Substitutions in a minibinder against a bacterial histidine kinase

The target is a signal transduction histidine kinase from Cyclobacterium qasimii, possibly only part of the full protein. Its site combines β-strands near the start of the chain with helices and loops toward the end, offering backbone for strand pairing, hydrophobic side chains and scattered charges.

Target sequence: MHQGKIAVQSEEGVGTTVSLQLNKTLPKNGNGANSFDYAKSGVFDLENKNVLIVEDNALNQMVLKILIGNWKNSRFEIANNGQEAIDLLKAQPFDVVLMDLQMPVMDGYEATTAIRAGAAGTAMSKVPIIAVTADVTQKARFRVLEVGMDDYMTKPINKEELYNKIKKAIYLGNPEMPHK

The starting binder has 76 residues: GTTLTIKARLHNVQSKHIRLRVRAADENGNISLAAADFDAGDKKGKKEVDLEFTVTLEDLTGPIKQVRATPLQYDN

Computed backbone of the complex, before any changes:
């Protein structure tokens, strides 16, 4: 079967390695948004999950604080750069990280690489990370997955998209809370 | 959504329950996130566990170019 070239990469967990083989896939007919739409209920509830916001710009921080702070049972902390993010991840657990890619000192790519390598400890080395950035280039998008981020979102931030991506990342990334 | 069938070989499995968090990127740079859950059974210290699974990938607009999988293990 000829699916074109697909680069397959696996990440090591602590003591576990994954080798992948892909079978042929076909795109489905464009009939369905089959994604979960957590925002459809109109009730935005984080269920006491913890969000780490990594953003160096005070105005952008405020926008995110207001958006997420209006959600029920929301908890979040703010890091001003990649190094602060690593320090916070060492100090307490988080369920998802919103990572701005373009920051001084330590950018979002550098911070993610360090986190995946264990700079914030083993417990947070696999934390879900959502890139949030104004950079819409294809180069930036490919780099996001390459360094180990889990999702990508562009500014300006859409509230419903933000909620849906956060909820999905938390749901899929919680290894200690099995789902049916 | 795009359906992808994956064969995975896990090495050094230490837990009964495994989640494979799958990330896929298409040629346009769109990223899709999915997961599959598995019960590795009562096999302690098995060096290799073979899994085959299907995930549905949303928000892709072109051929898949890159797939990454992260194993998450849990017992408790």
């Amino acid at each position: 079967m000829h699916q074109g070239k697909i680069a397959v990469q696996s990440e090591e967990g602590v003591g576990t390695t994954v080798s992948l083989q892909l079978n042929k896939t076909l795109p489905k007919n464009g009939n369905g948004a089959n994604s979960f739409d957590y925002a459809k209920s109109g009730v935005f509830d984080l269920e006491n999950k913890n969000v780490l916001i990594v953003e160096d710009n005070a105005l952008n921080q405020m926008v995110l604080k207001i958006l997420i702070g209006n959600w029920k049972n929301s908890r979040f902390e703010i890091a001003n750069n990649g190094q602060e993010a690593i320090d916070l991840l060492k100090a307490q657990p988080f369920d998802v990280v919103l990572m701005d890619l373009q920051m001084p000192v330590m950018d979002g790519y550098e911070a993610t690489t360090a986190i995946r390598a264990g700079a914030a400890g083993t417990a947070m080395s696999k934390v879900p990370i959502i890139a949030v950035t104004a950079d819409v280039t294809q180069k930036a998008r490919f780099r996001v997955l390459e360094v180990g981020m889990d999702d990508y979102m562009t500014k300006p931030i859409n509230k419903e998209e933000l909620y849906n991506k956060i909820k999905k990342a938390i749901y899929l990334g919680n290894p200690e809370m099995p789902h049916k | 959504g795009t359906t992808l069938t994956i064969k995975a070989r896990l090495h050094n499995v230490q837990s009964k329950h495994i989640r494979l968090r799958v990330r896929a990127a298409d040629e346009n740079g769109n990223i899709s996130l999915a997961a599959a859950d598995f019960d590795a059974g009562d096999k302690k210290g098995k060096k290799e566990v073979d899994l085959e699974f299907t995930v549905t990938l949303e928000d892709l607009t072109g051929p898949i170019k890159q797939v990454r999988a992260t194993p998450l293990q849990y017992d408790n």

Every structure described here is a model, and every gain, loss or lack of effect is a computational estimate, not a measurement. Each trial makes three substitutions in the parent, the best design so far, so no outcome can be pinned on one alone. Substitution positions always refer to the binder.

Trial 1. A to V at position 25, P to E at 71 and L to A at 72 are predicted to impair binding severely. In the parent, binder A25 grazes target L145, P71 rests on target V18, and L72 lies against target K126, G173 and P175. The variant cannot be placed reliably. Adding a charge beside a valine and shortening the leucine may both cost hydrophobic packing.

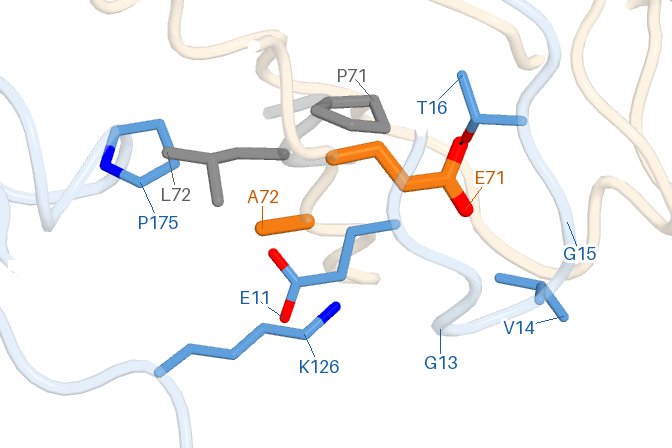
P to E at 71 and L to A at 72 near target K126 and P175, with old side chains gray, new ones orange and target residues blue. These views use one predicted model apiece and draw its polar contacts as dashes; the discussion ignores those that don't recur across predictions.

Trial 2. R to L at position 9, R to K at 68 and T to R at 70 are predicted to be very harmful. Binder R9 pairs through its backbone with target S19, while R68 and T70 engage target E11, by a salt bridge and a hydrogen bond respectively. No dependable model of the variant emerges, but an arginine at 70 would bring positive charge close to target K126.

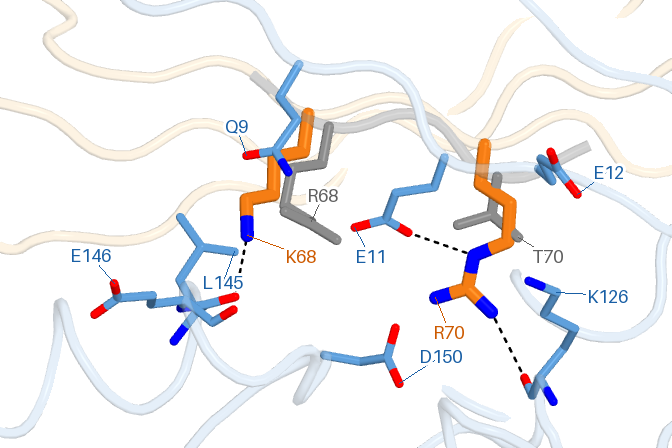
R to K at 68 and T to R at 70, with target Q9, E11 and K126.

Trial 3. With N to D at position 12, K to Y at 65 and Q to E at 66, predicted binding falls sharply. Binder N12 and K65 make backbone hydrogen bonds to target T16 and A7, and Q66 bonds to target Q9 and leans on L145. The variant's position is uncertain. Glutamate at 66 may sit poorly near target L145 and the acidic E146.

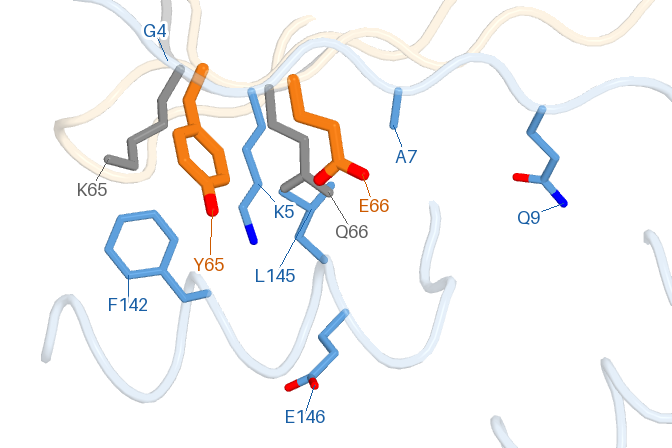
Q to E at 66 and K to Y at 65, with target A7, Q9, L145 and E146.

Trial 4. R to K at position 19, D to E at 26 and Y to M at 74 are predicted to impair binding greatly. Binder R19 hydrogen-bonds to the backbone of target Y171 and L172, Y74 lies on target P175, and D26 only brushes target F142. The new complex is unresolved. Lysine keeps the charge but lacks arginine's broad array of hydrogen-bond donors, which may matter at this helix end.

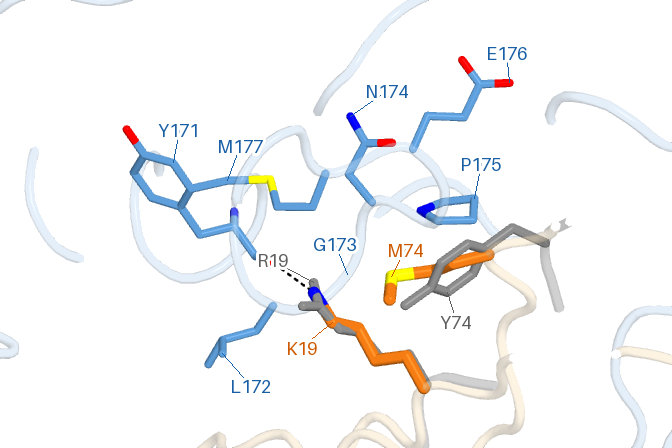
R to K at 19 and Y to M at 74, with target Y171, L172 and P175.

Trial 5. Changing I to F at position 6, H to Y at 11 and G to D at 29 is predicted to do serious harm. Binder I6 sits against target L22, H11 pairs with target T17, and G29 skims target R141 and F142. All three residues grow, so crowding is possible, though there is no trustworthy structure to check.

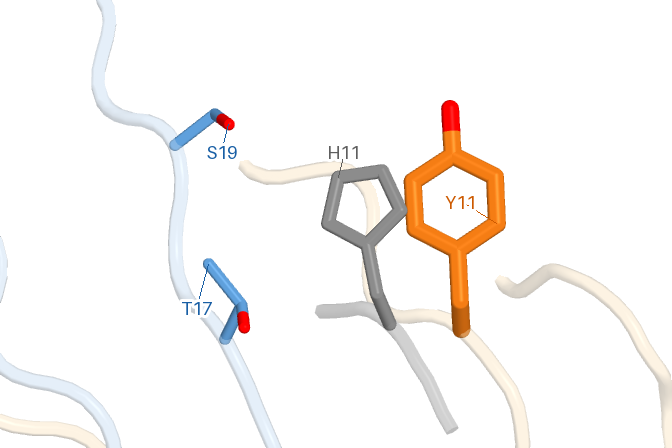
H to Y at 11, laid onto the parent's pose, with target T17 and S19.

Trial 6. T to P at position 3, R to K at 21 and R to V at 68 are predicted to impair binding. Binder T3 is peripheral, but R21 forms a salt bridge with target D150 and R68 another with target E11. The variant has no clear placement. Valine cannot make a salt bridge, and lysine may struggle to reach both target D150 and the K126 backbone as R21 does.

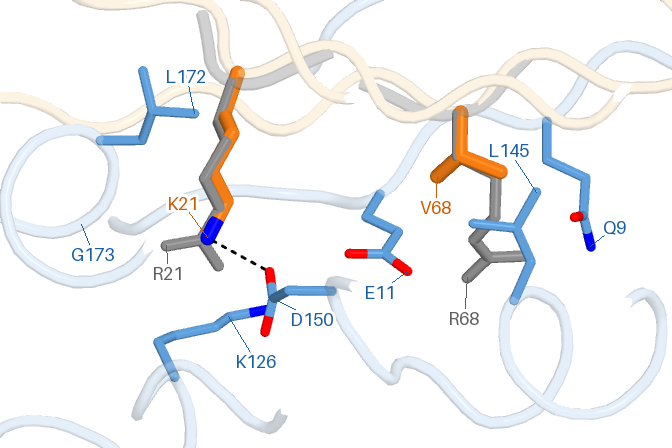
R to K at 21 and R to V at 68, with target E11, K126 and D150.

Trial 7. H to F at position 11, A to V at 25 and Q to L at 66 are predicted to improve binding, and this variant becomes the parent. Binder V25 now nestles against target F142 and L145. Binder L66 gives up the hydrogen bond to target Q9 and contacts A7, L145 and E146. Both plausibly suit this largely hydrophobic helix face, suggesting that V25 was not itself the problem in trial 1. The strand pairing also slides by two residues, with binder F11 meeting target G15 instead of T17.

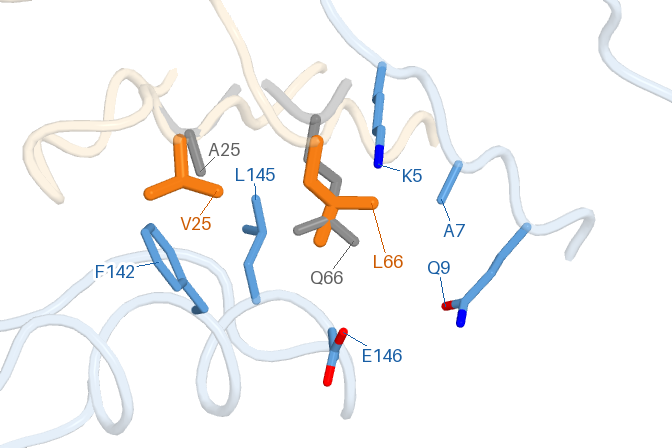
Q to L at 66 and A to V at 25, with target A7, F142 and L145.

Trial 8. L to E at position 4, N to W at 12 and R to F at 19 bring a steep predicted drop in binding. Binder L4 covers target L22, N12 is loosely near target V14, and R19 bonds to the target Y171 backbone. The variant's arrangement is unclear, but glutamate is a poor partner for leucine, and a phenyl ring cannot donate arginine's hydrogen bond.

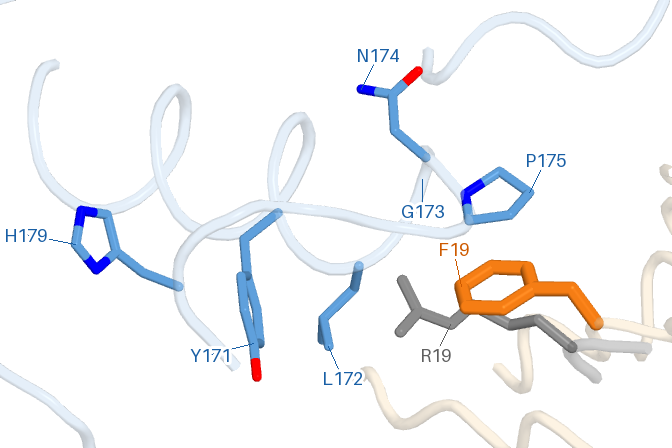
R to F at 19, with target Y171, L172 and P175.

Trial 9. F to Y at position 11, L to T at 33 and D to E at 37 are predicted to be highly harmful. Binder F11 lies over target G15 and T16, L33 against target K168 and L172, and D37 has no lasting contact. Without a reliable model, the cause stays open: threonine offers less hydrophobic surface, and tyrosine at 11 also featured in trial 5.

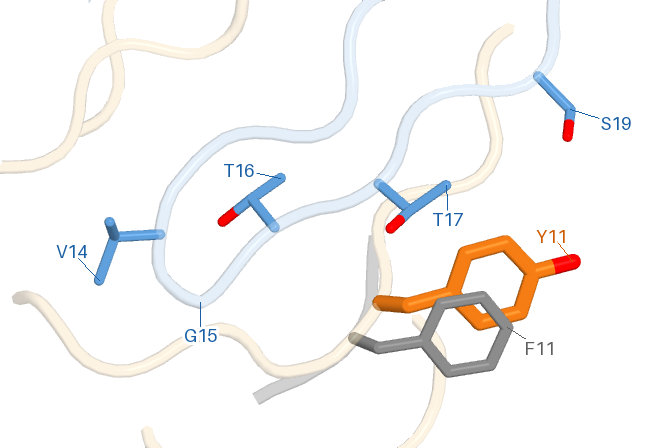
F to Y at 11, with target G15 and T16.

Trial 10. Replacing R with Q at position 9, E with K at 27 and P with R at 71 is predicted to impair binding. Binder Q9 keeps the backbone pairing with target T17, and K27 stays marginal. Binder R71 retains the backbone bond to target K126 and adds contact with target V14, while binder A35 leaves target L172. These contacts do not readily explain the decline.

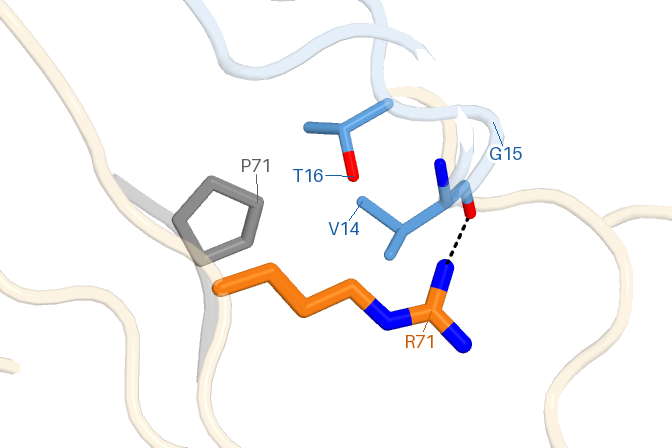
P to R at 71, with target V14, G15 and T16.

Trial 11. R to K at position 23, L to S at 33 and E to D at 58 are predicted to be harmful. Binder K23 reproduces arginine's contacts, including the salt bridge to target D150 and the like charge near target R116, and D58 stays at the fringe. Binder S33 bonds to the target D150 backbone but stops packing against K168 and L172, and binder A35 also loses target L172. Uncovering that leucine may outweigh the new bond.

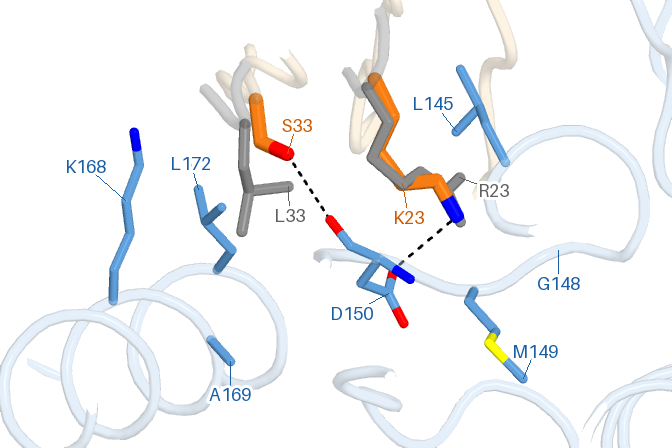
R to K at 23 and L to S at 33, with target D150, K168 and L172.

Trial 12. F to E at position 11, R to K at 23 and D to N at 75 are predicted to impair binding heavily. The variant cannot be positioned with confidence. Binder K23 kept its contacts in trial 11, and D75 makes no persistent ones, so suspicion falls on replacing the ring over target G15 and T16 with a charge.

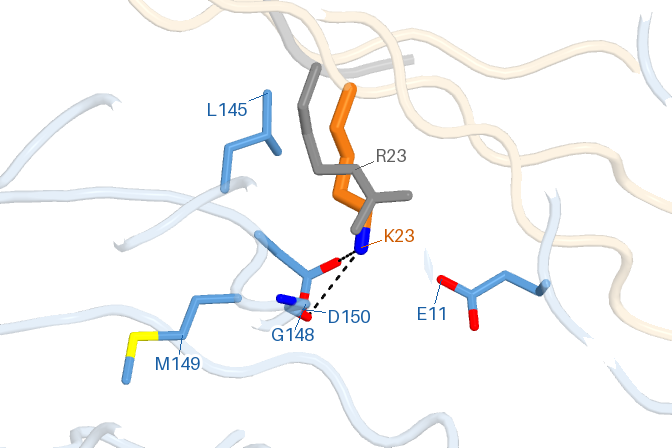
R to K at 23, with target L145 and D150.

Trial 13. R to L at position 9, L to H at 33 and L to S at 57 are predicted to be harmless but no help, so the parent stays. Binder H33 keeps contact with target L172 and adds D150, suggesting that bulk serves here better than a small polar group. Binder L9 loses the pairing with target T17, and position 57 remains away from the interface. Gains and losses may cancel.

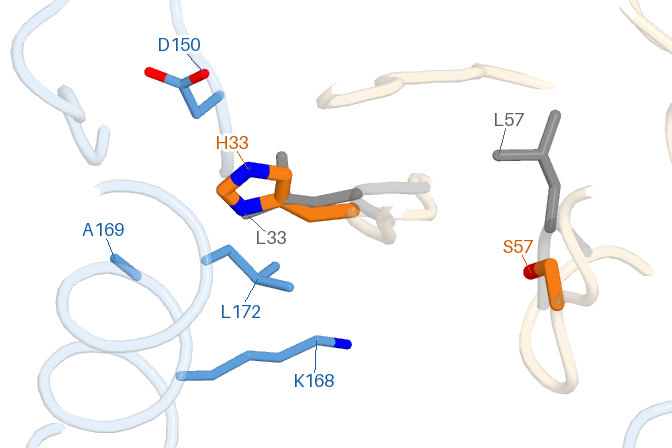
L to H at 33 and L to S at 57, with target D150, K168 and L172.

Trial 14. A to V at position 8, R to S at 23 and D to N at 75 are predicted to improve binding greatly, giving a new parent. Binder V8 rests against target V18, which alanine hardly reached. Binder S23 trades the salt bridge with target D150 for a hydrogen bond to its backbone. Unlike lysine, serine also removes the positive charge near target R116, which may help. Binder R21 settles against target P128, R19 gains a bond to target N174, and N75 makes no stable contact.

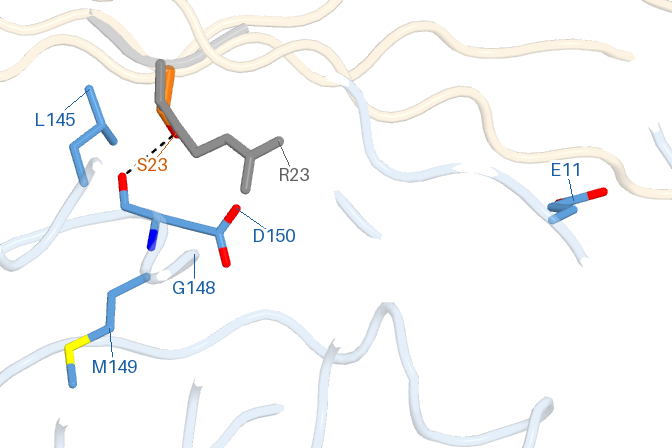
R to S at 23, with target L145, M149 and D150.

Trial 15. R to S at position 9, R to L at 19 and T to H at 56 are predicted to weaken binding markedly. Binder S9 no longer pairs with target T17, L19 loses arginine's hydrogen bonds to the backbone of target Y171 and N174, and H56 remains peripheral. Position 9 lost its pairing in trial 13 without a net cost, so losing R19 is the likelier cause.

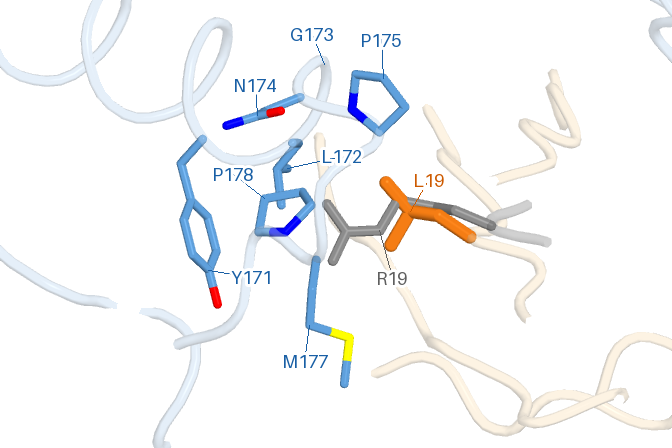
R to L at 19, with target Y171, L172 and N174.

Trial 16. S to A at position 15, H to R at 17 and Q to E at 73 are predicted to be helpful, and all are kept. Neither position 15 nor 17 holds a contact before or after, and binder E73 brings a negative charge near target E11. The contacts do not account for the gain.

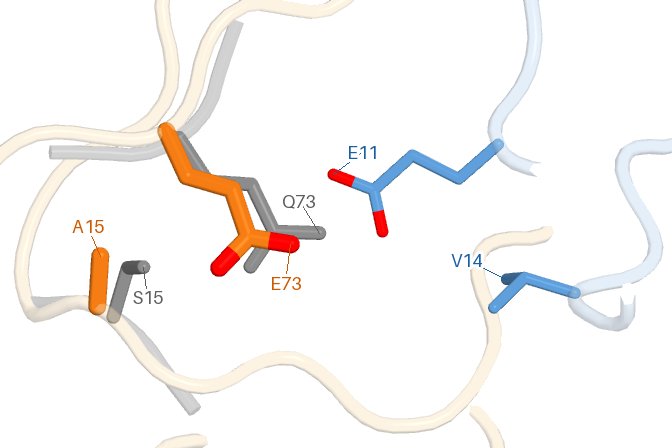
Q to E at 73 and S to A at 15, with target E11 and V14.

The best design carries the substitutions of trials 7, 14 and 16 and is predicted to bind far better than the start: GTTLTIKVRLFNVQAKRIRLRVSAVDENGNISLAAADFDAGDKKGKKEVDLEFTVTLEDLTGPIKLVRATPLEYNN

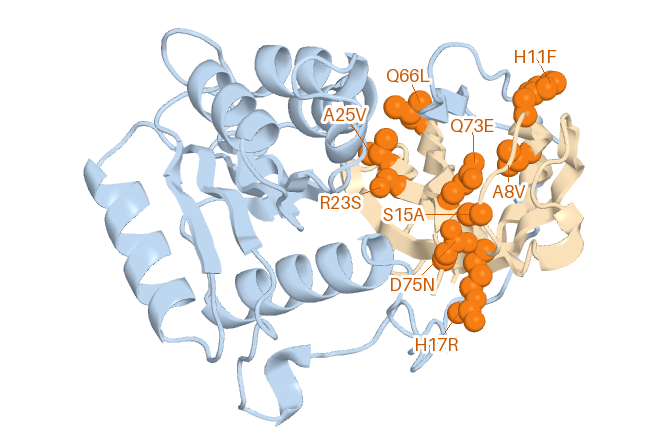
The final complex, with the target pale blue, the binder pale orange and side chains that differ from the start as orange spheres.

The predictions favor a binder that pairs backbones with the target's strands, through binder positions 7 and 9 on one side and 65, 67 and 69 on the other. Hydrophobic side chains fill in around this frame: binder L4, I6 and V8 against target L22, L20 and V18, phenylalanine at 11 over target G15, and V25 and L66 on the helix bearing target F142 and L145. Position 33 appears to need enough bulk to cover target L172.

Among polar residues, the models favor arginine at 19 for the backbone around target Y171, arginine at 21 for target D150, and a small, uncharged serine at 23. They argue against replacing R19, shrinking L33, or putting glutamate at binder positions 4, 11, 66 or 71, though each of these changes was tested only alongside others.